# Designing a small binder against YbeY

How do you hold on to a protein surface where greasy and charged groups sit side by side? Our site on the bacterial endoribonuclease YbeY mixes aromatic and aliphatic side chains with acidic ones. Covering the former can pay, while burying the latter without a partner can cost. Nobody has made or tested these binders, so every structure and outcome here is a prediction.

Here is the target: MKPIVNQVIAEPFQPLLHSFPFEPVVQAVLAQQGINKQVELSIVIDDDDYLRQLNLDYRGIDASTDVLSFPSNELDPDSNAEYIGDIIISYPTALRQAENSGHHVNNEITLLITHGVLHLLGYDHATPDEKDRMWKAQSEILKSLSCDLGRVPGEEADLG

And here is our starting minibinder, 63 residues long: MRYIRKDEFRERLRRAGPRVRILEAYRFENGRWLVFFVLNGEVLRVIISEEDFRELVEVARSQ

Predicted complex (target, then binder):
């Protein structure tokens, strides 16, 4: 079942991402997680100032970040909800992280989407056990996508 | 910030005297909108049609 991925890409980044495989990346996360039902989510790509403002407004942290995830919060077992939430990514931060790690920015965006979708599905990394489970899932997904990174996924403290 | 479905959105928006402030609005290619907004002091998110978005804007302006 293909996901519905609502994309909102700020104009300066549209030519950089026109061929990026948003739906295949999300599908790989869903498949790895054994999710067979129709899923819908939003992915917003914008700049550092935008992410900083959202981070301040919704997390109380006046700092830019690479990704913010807003789960639907209505993933009740008795609900037929298909919408899982929103992922908001800073392209300039992703670019800097990719350059610092020695891989292409598209691989960084793939990581950030993977991380964001796992968050929307209820993963967290607040405890060592949660961190281990999330990173194992991320590693498997990135491997299935042949996504080569110059660093261990999750070394950045503020992935979403 | 809680996501609400479009039928809850419509019900709550049509109650007497809603106080509304739009925070973020993202228009999808299919004409629907993801909106972050405040309704009676509660910060919410919704995905709604173009028509419902126009209604939200009109309510926000009428305050």
């Amino acid at each position: 079942m293909k996901p519905i991925v609502n994309q909102v890409i700020a104009e300066p980044f549209q030519p950089l991402l026109h061929s990026f495989p948003f739906e295949p990346v999300v599908q790989a996360v869903l498949a790895q997680q054994g999710i067979n039902k129709q899923v819908e989510l939003s992915i917003v790509i914008d700049d550092d100032d935008y992410l900083r403002q959202l981070n301040l407004d919704y997390r109380g942290i006046d700092a830019s970040t690479d990704v913010l995830s807003f789960p639907s919060n209505e993933l009740d077992p008795d609900s037929n909800a298909e919408y899982i939430g929103d992922i908001i990514i800073s392209y300039p931060t992703a670019l800097r992280q990719a350059e610092n790690s020695g891989h292409h920015v598209n691989n960084e965006i793939t990581l950030l989407i993977t991380h964001g979708v796992l968050h929307l599905l209820g993963y967290d990394h607040a405890t060592p056990d949660e961190k281990d489970r999330m990173w194992k899932a991320q590693s498997e997904i990135l491997k299935s996508l042949s996504c080569d990174l110059g660093r261990v996924p999750g070394e950045e403290a503020d992935l979403g | 910030m809680r996501y609400i479905r479009k039928d809850e959105f419509r019900e709550r928006l049509r109650r007497a005297g809603p106080r509304v402030r739009i925070l973020e609005a993202y228009r999808f290619e299919n004409g629907r909108w993801l909106v972050f907004f405040v309704l009676n002091g509660e910060v919410l998110r919704v995905i709604i049609s173009e028509e419902d978005f126009r209604e939200l804007v009109e309510v926000a302006r009428s305050q």

The binder presents three strands and a loop near its N-terminus. A script picks mutations, and we compare each candidate with the working design, the best one so far. Mutations are always in the binder.

## The binder's sheet and its flanking loops

Introducing E24→I + N30→P + R32→F + F36→N is predicted to lower binding sharply. Originally, E24 hydrogen-bonds to target Y50, R32 pairs with target E40, and F36 rests against target Y58 and F70. The candidate cannot be placed reliably, so we can only suspect those lost polar and aromatic contacts.

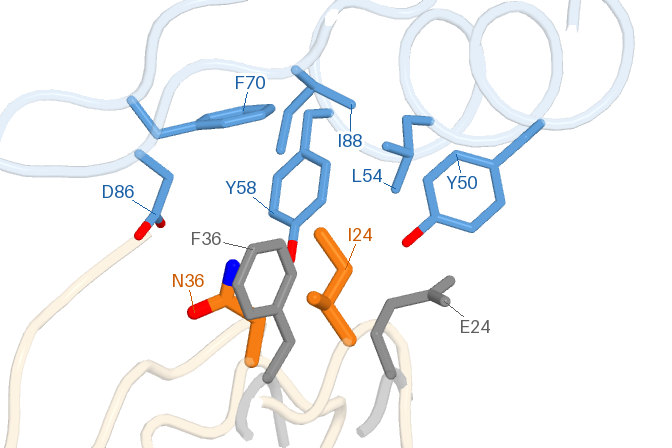
E24→I and F36→N near target Y50, L54, Y58 and F70, with old side chains gray, new ones orange and target residues blue. In every panel, a dashed line is a polar contact in that particular model; the text counts only contacts that most of the models share.

All told, the Y3→I + R5→V + F28→L + R45→I variant binds much more weakly in the prediction, with no dependable placement. It gives up the Y3 ring against target S72 and Y83, and the F28 ring across target N6, V8 and S42. Nor can isoleucine reproduce R45's salt bridge to target D86 or its hydrogen bonds to the backbone of target F70 and P71.

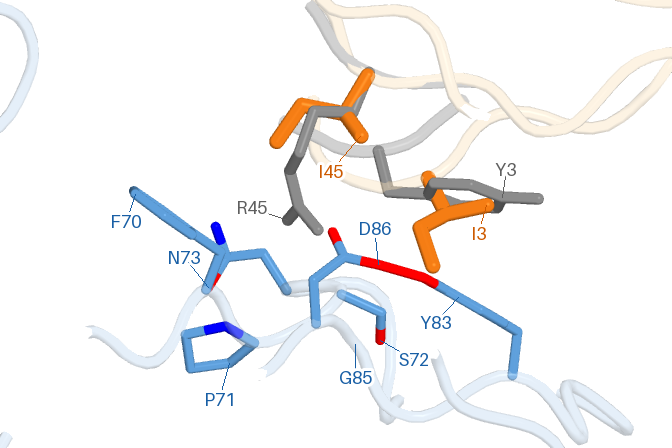
R45→I and Y3→I, laid onto the earlier pose, near target F70, P71, S72, Y83 and D86.

With R5→T + N30→D, affinity is expected to increase. Loop position 5 goes from brushing target E74 to brushing target D76, and position 30 loses a faint touch on target N6. Such marginal contacts don't explain the gain, but this becomes our working design.

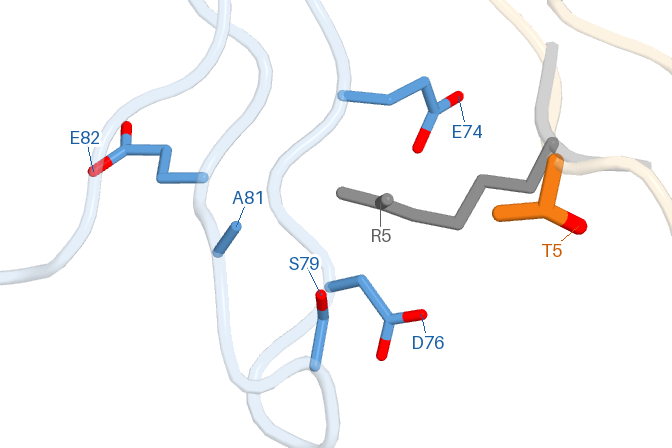
R5→T near target E74 and D76.

## Facing the target's helical residues

With R2→Q + E24→R + R27→A + F28→N in place, the target is predicted to be engaged far worse than by the working design. R2's salt bridge to target E74 is sacrificed, along with E24's hydrogen bond and the F28 ring. Without a trustworthy pose, we cannot apportion the blame.

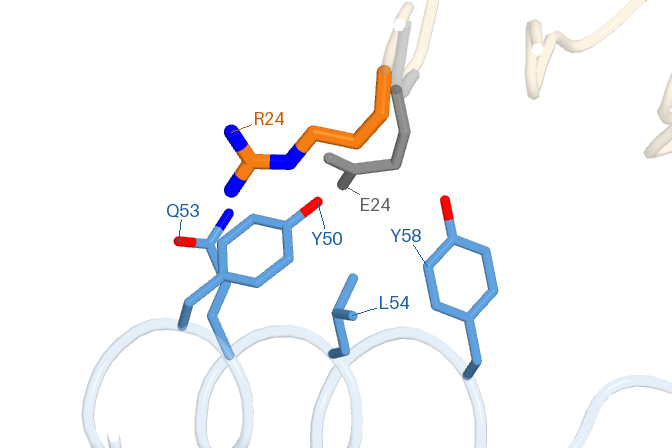
E24→R, laid onto the earlier pose, near target Y50, Q53, L54 and Y58.

With E24→L + L39→M + V43→F + S62→A, the modelled association seems to improve, and we keep all four. L24 still lies against target Y50 and L54, giving up a hydrogen bond but removing a negative charge near target D57. F43 reaches that aspartate, which V43 did not, while positions 39 and 62 stay out of contact. Nearby, binder Y26 switches its hydrogen bond from target Y50 to D46. Better nonpolar coverage and less repulsion are plausible reasons, though no mutation is isolated.

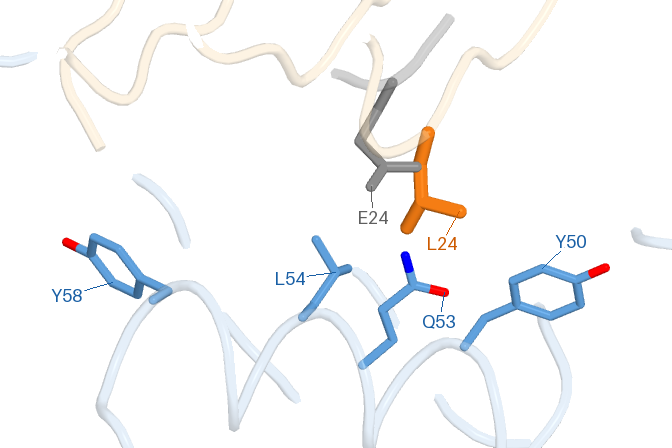
E24→L near target Y50, Q53, L54 and Y58.

## Along the target's strands

Introducing F28→V + R32→N is expected to weaken binding greatly, and the complex becomes too uncertain to read. Both side chains shrink. Valine probably cannot span target N6, V8 and S42, and neutral asparagine cannot replace R32's salt bridge with target E40.

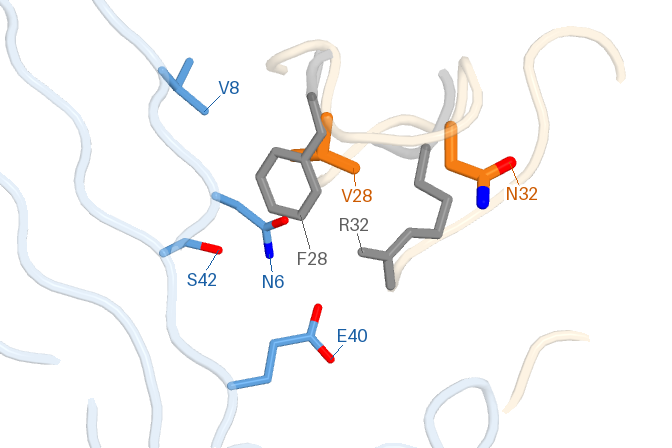
F28→V and R32→N near target N6, V8, E40 and S42.

All told, Y26→F + R27→A + R45→Q gives much weaker predicted binding. F26 still covers target V8 and V44, but has no hydroxyl for target D46. Q45 lies against target Y58 and F70 without arginine's salt bridge or backbone hydrogen bond. Position 27 remains peripheral, so the lost polar links are the likelier cause.

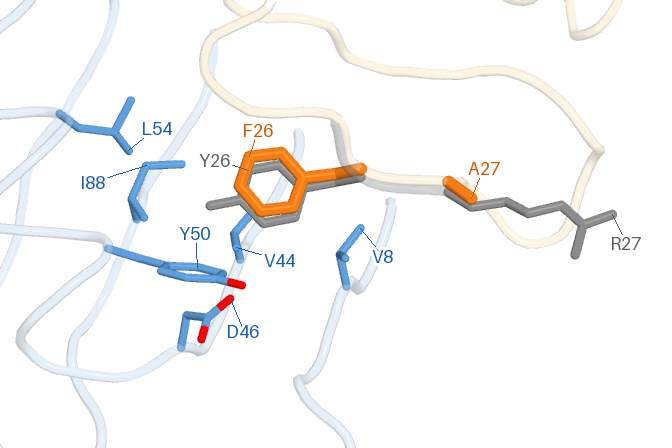
Y26→F and R27→A near target V8, V44 and D46.

In the event of L23→N + R45→A, computed affinity drops steeply. N23 gains a hydrogen bond to target D57, but A45 makes no lasting contact, abandoning target F70 and D86. This suggests the arginine is worth more than a new bond at the edge.

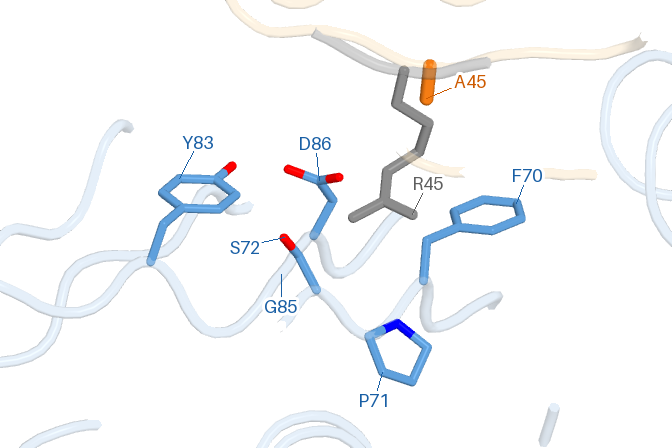
R45→A near target F70, P71 and D86.

## Around target F70 and D86

With M1→F + F36→W + F43→L + R45→I in place, predicted engagement is worse than for the working design. The larger F1 adds target L54 and D57 to its contacts, and W36 reaches target D86. However, L43 only grazes target D57, and I45 keeps just its nonpolar contact with target F70. Extra aromatic surface apparently does not cover the losses.

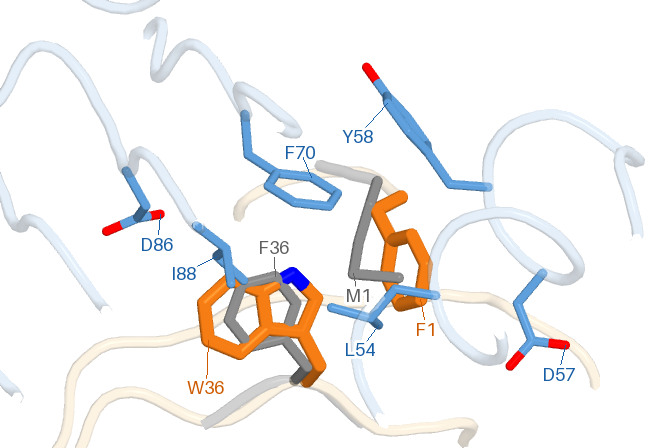
F36→W and M1→F near target L54, D57, Y58, F70 and D86.

With Y26→R + L34→Y + F36→L + R45→K, the modelled association seems to deteriorate badly, leaving no credible pose. Rings that covered target V8, V44, L54 and F70 disappear, and position 34 grows beside target D86. Lysine keeps the charge at 45 but lacks arginine's broad hydrogen-bonding head. Any of these could matter.

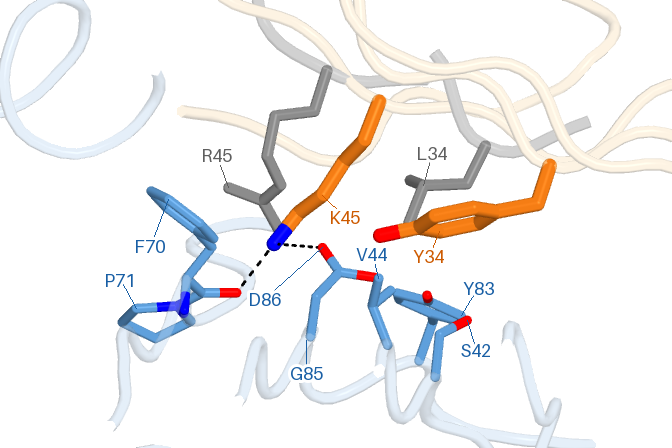
R45→K and L34→Y near target F70, P71 and D86.

Introducing I47→V + R61→E is predicted to raise binding, and both carry forward. V47 meets target Y83 just as isoleucine did, and position 61, on a binder helix, stays clear of the target. The contacts offer no explanation.

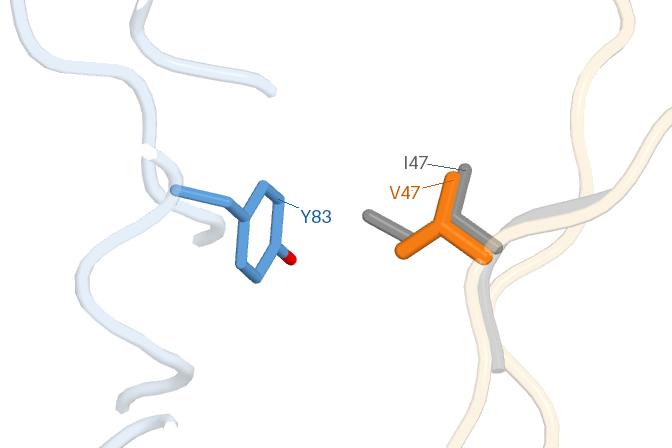
I47→V beside target Y83.

All told, the R27→H + R32→K + F36→Y variant is computed to bind much more weakly. Yet K32 keeps the salt bridge to target E40, H27 loses only a glancing touch, and Y36 adds a hydrogen bond to target D86 while still meeting target L54 and F70. Burying a hydroxyl may be costly, but the contacts leave this loss unexplained.

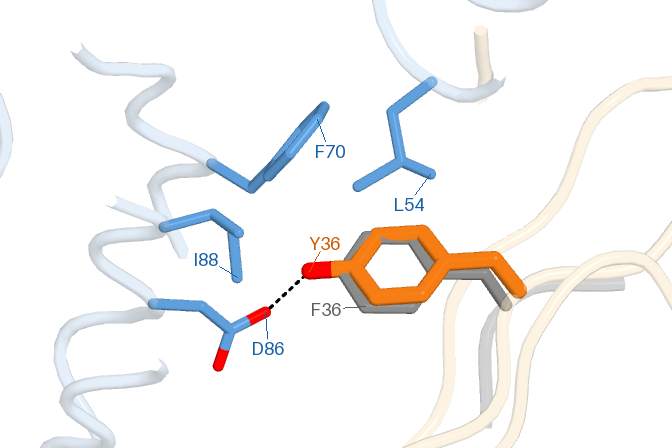
F36→Y near target L54, F70, D86 and I88.

## The N-terminal loop and target Y83

In the event of Y3→F + L24→R + F28→L + A62→S, predicted affinity falls a long way. F3 and R24 retain the old contacts, adding target E74 and Q53 respectively, and S62 makes none. The visible loss is at L28, which keeps target N6 but lets go of V8 and S42. That is our main suspect, though R24 also puts charge against a nonpolar patch.

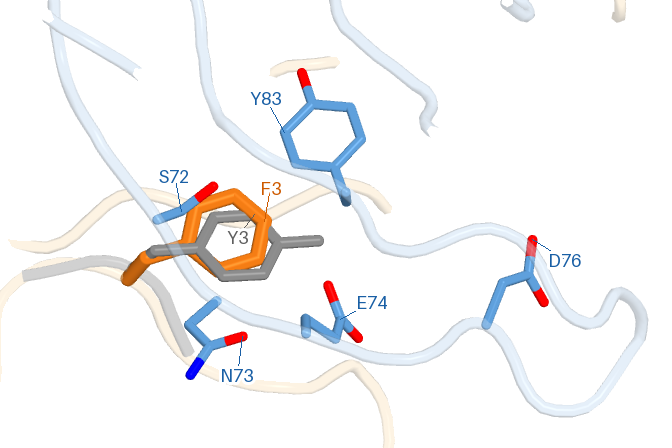
Y3→F near target S72, E74 and Y83.

With M1→Y + Y3→Q in place, the target is expected to be held less well than by the working design. Y1 hydrogen-bonds to target D57, though M1's backbone bond to target Y58 goes. Q3 hydrogen-bonds to target S72 but leaves target Y83. Perhaps these exposed bonds compete with water and gain little.

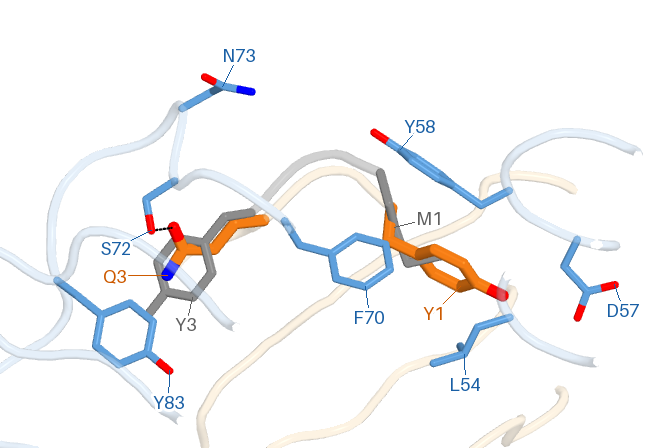
Y3→Q and M1→Y near target D57, Y58, S72 and Y83.

With D7→H + V47→Y, the computed association seems to deteriorate greatly. H7 removes a like charge near target D78, and Y47 keeps target Y83 while hydrogen-bonding to target N6. Both sound helpful. The bulky ring may crowd its neighbours, and binder D30 now sits near target E40, but the cause is uncertain.

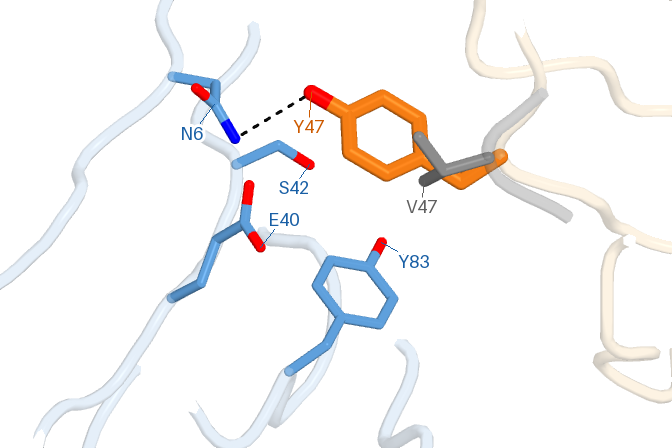
V47→Y near target N6, E40, S42 and Y83.

Introducing R2→N + E8→R + R27→K should raise binding, by the prediction, and this becomes the working design. Position 2 trades its salt bridge with target E74 for contact with target Y58. R8 removes a negative charge near that same glutamate, and K27 remains peripheral. Binder L23 and F36 also meet target Y58, and the backbone of binder F37 hydrogen-bonds to it. Closer seating around this tyrosine may be the benefit.

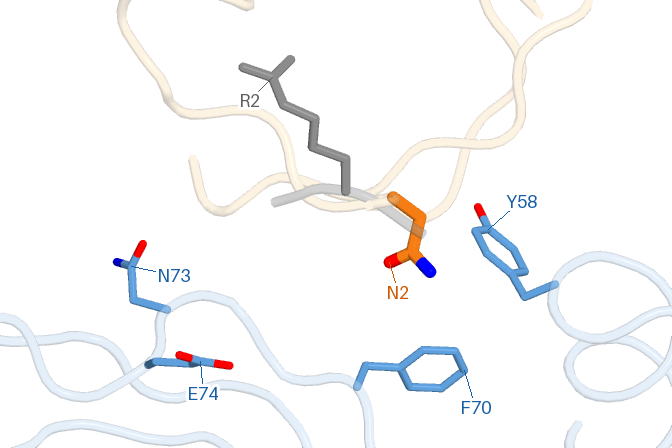
R2→N near target Y58, F70 and E74.

## The patch around target V8

All told, the K27→Q + F28→I variant binds far more weakly in the model. Position 27 skims target V8 either way, whereas I28 keeps only target N6, losing V8 and S42. As with leucine, a branched side chain seems a poor substitute for a flat ring.

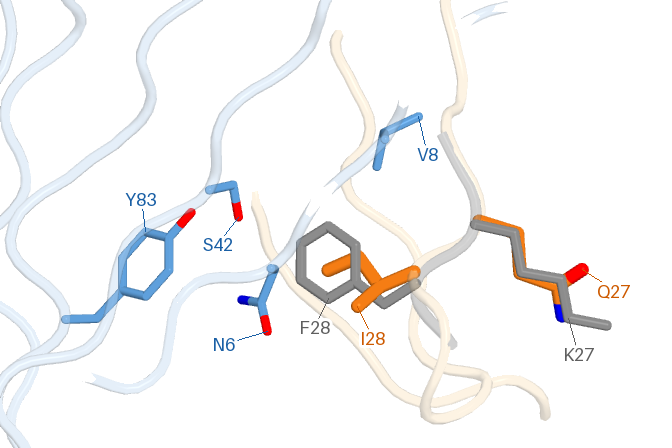
F28→I and K27→Q near target N6, V8 and S42.

In the event of Y26→D + L44→M, affinity is expected to decrease sharply. M44 preserves the backbone hydrogen bond to target Y58. D26 finds target Y50, but loses target V44 and brings a negative charge up to target D46, formerly a hydrogen-bond partner. Repulsion and lost coverage probably both contribute.

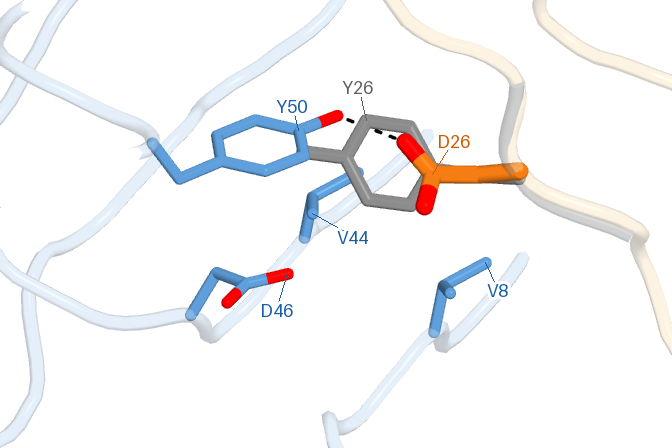
Y26→D near target V8, V44, D46 and Y50.

With F28→N + F43→R in place, predicted engagement is far worse than for the working design, and no pose is convincing. The likely trouble is losing rings at both ends of the site, one over target V8 and the other against target D57 and Y58.

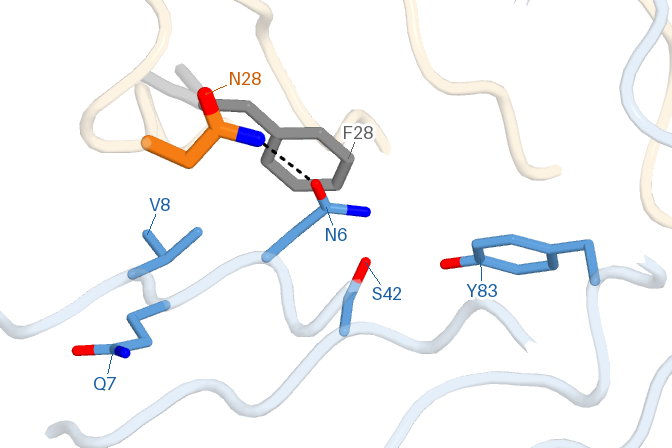
F28→N near target N6, V8 and S42.

## What the target asks of a binder

The best design is the one completed by R2→N + E8→R + R27→K. It is predicted to bind far better than the start, with a confidently modelled interface.

Its sequence is: MNYITKDRFRERLRRAGPRVRILLAYKFEDGRWLVFFVMNGEFLRVVISEEDFRELVEVAEAQ

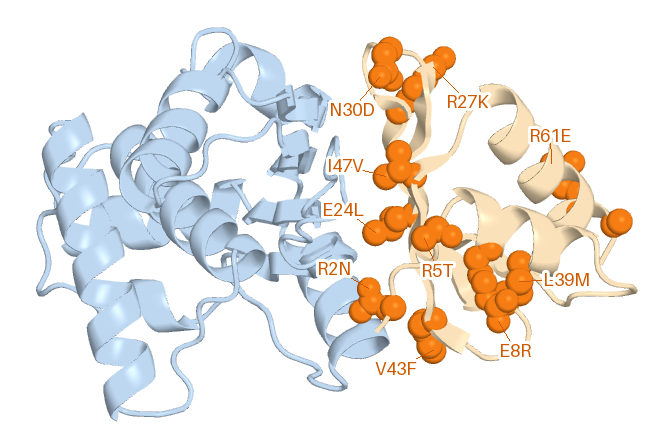
The final complex, with the target pale blue, the binder pale orange and side chains that differ from the start as orange spheres.

Mutations always come in groups here, so each preference is an inference. The predictions favor a nonpolar, largely aromatic face: binder F28 across target N6, V8 and S42, and binder Y26 over target V8 and V44, its hydroxyl bonded to target D46. They favor binder F36 among target L54, Y58, F70 and I88, with L24 and F43 covering the target's helical residues and the backbone at binder positions 37 and 44 hydrogen-bonding to target Y58.

For polar anchors, they favor arginine at binder position 45, linking target D86 to the backbone of target F70 and P71, and at 32, facing target E40. At the edge, they favor keeping binder Y3 by target S72 and a compact nonpolar residue at binder position 47 against target Y83.

They disfavor removing those rings or arginines, placing acids beside the target's carboxylates, and adding bulk or a hydroxyl merely to gain a hydrogen bond.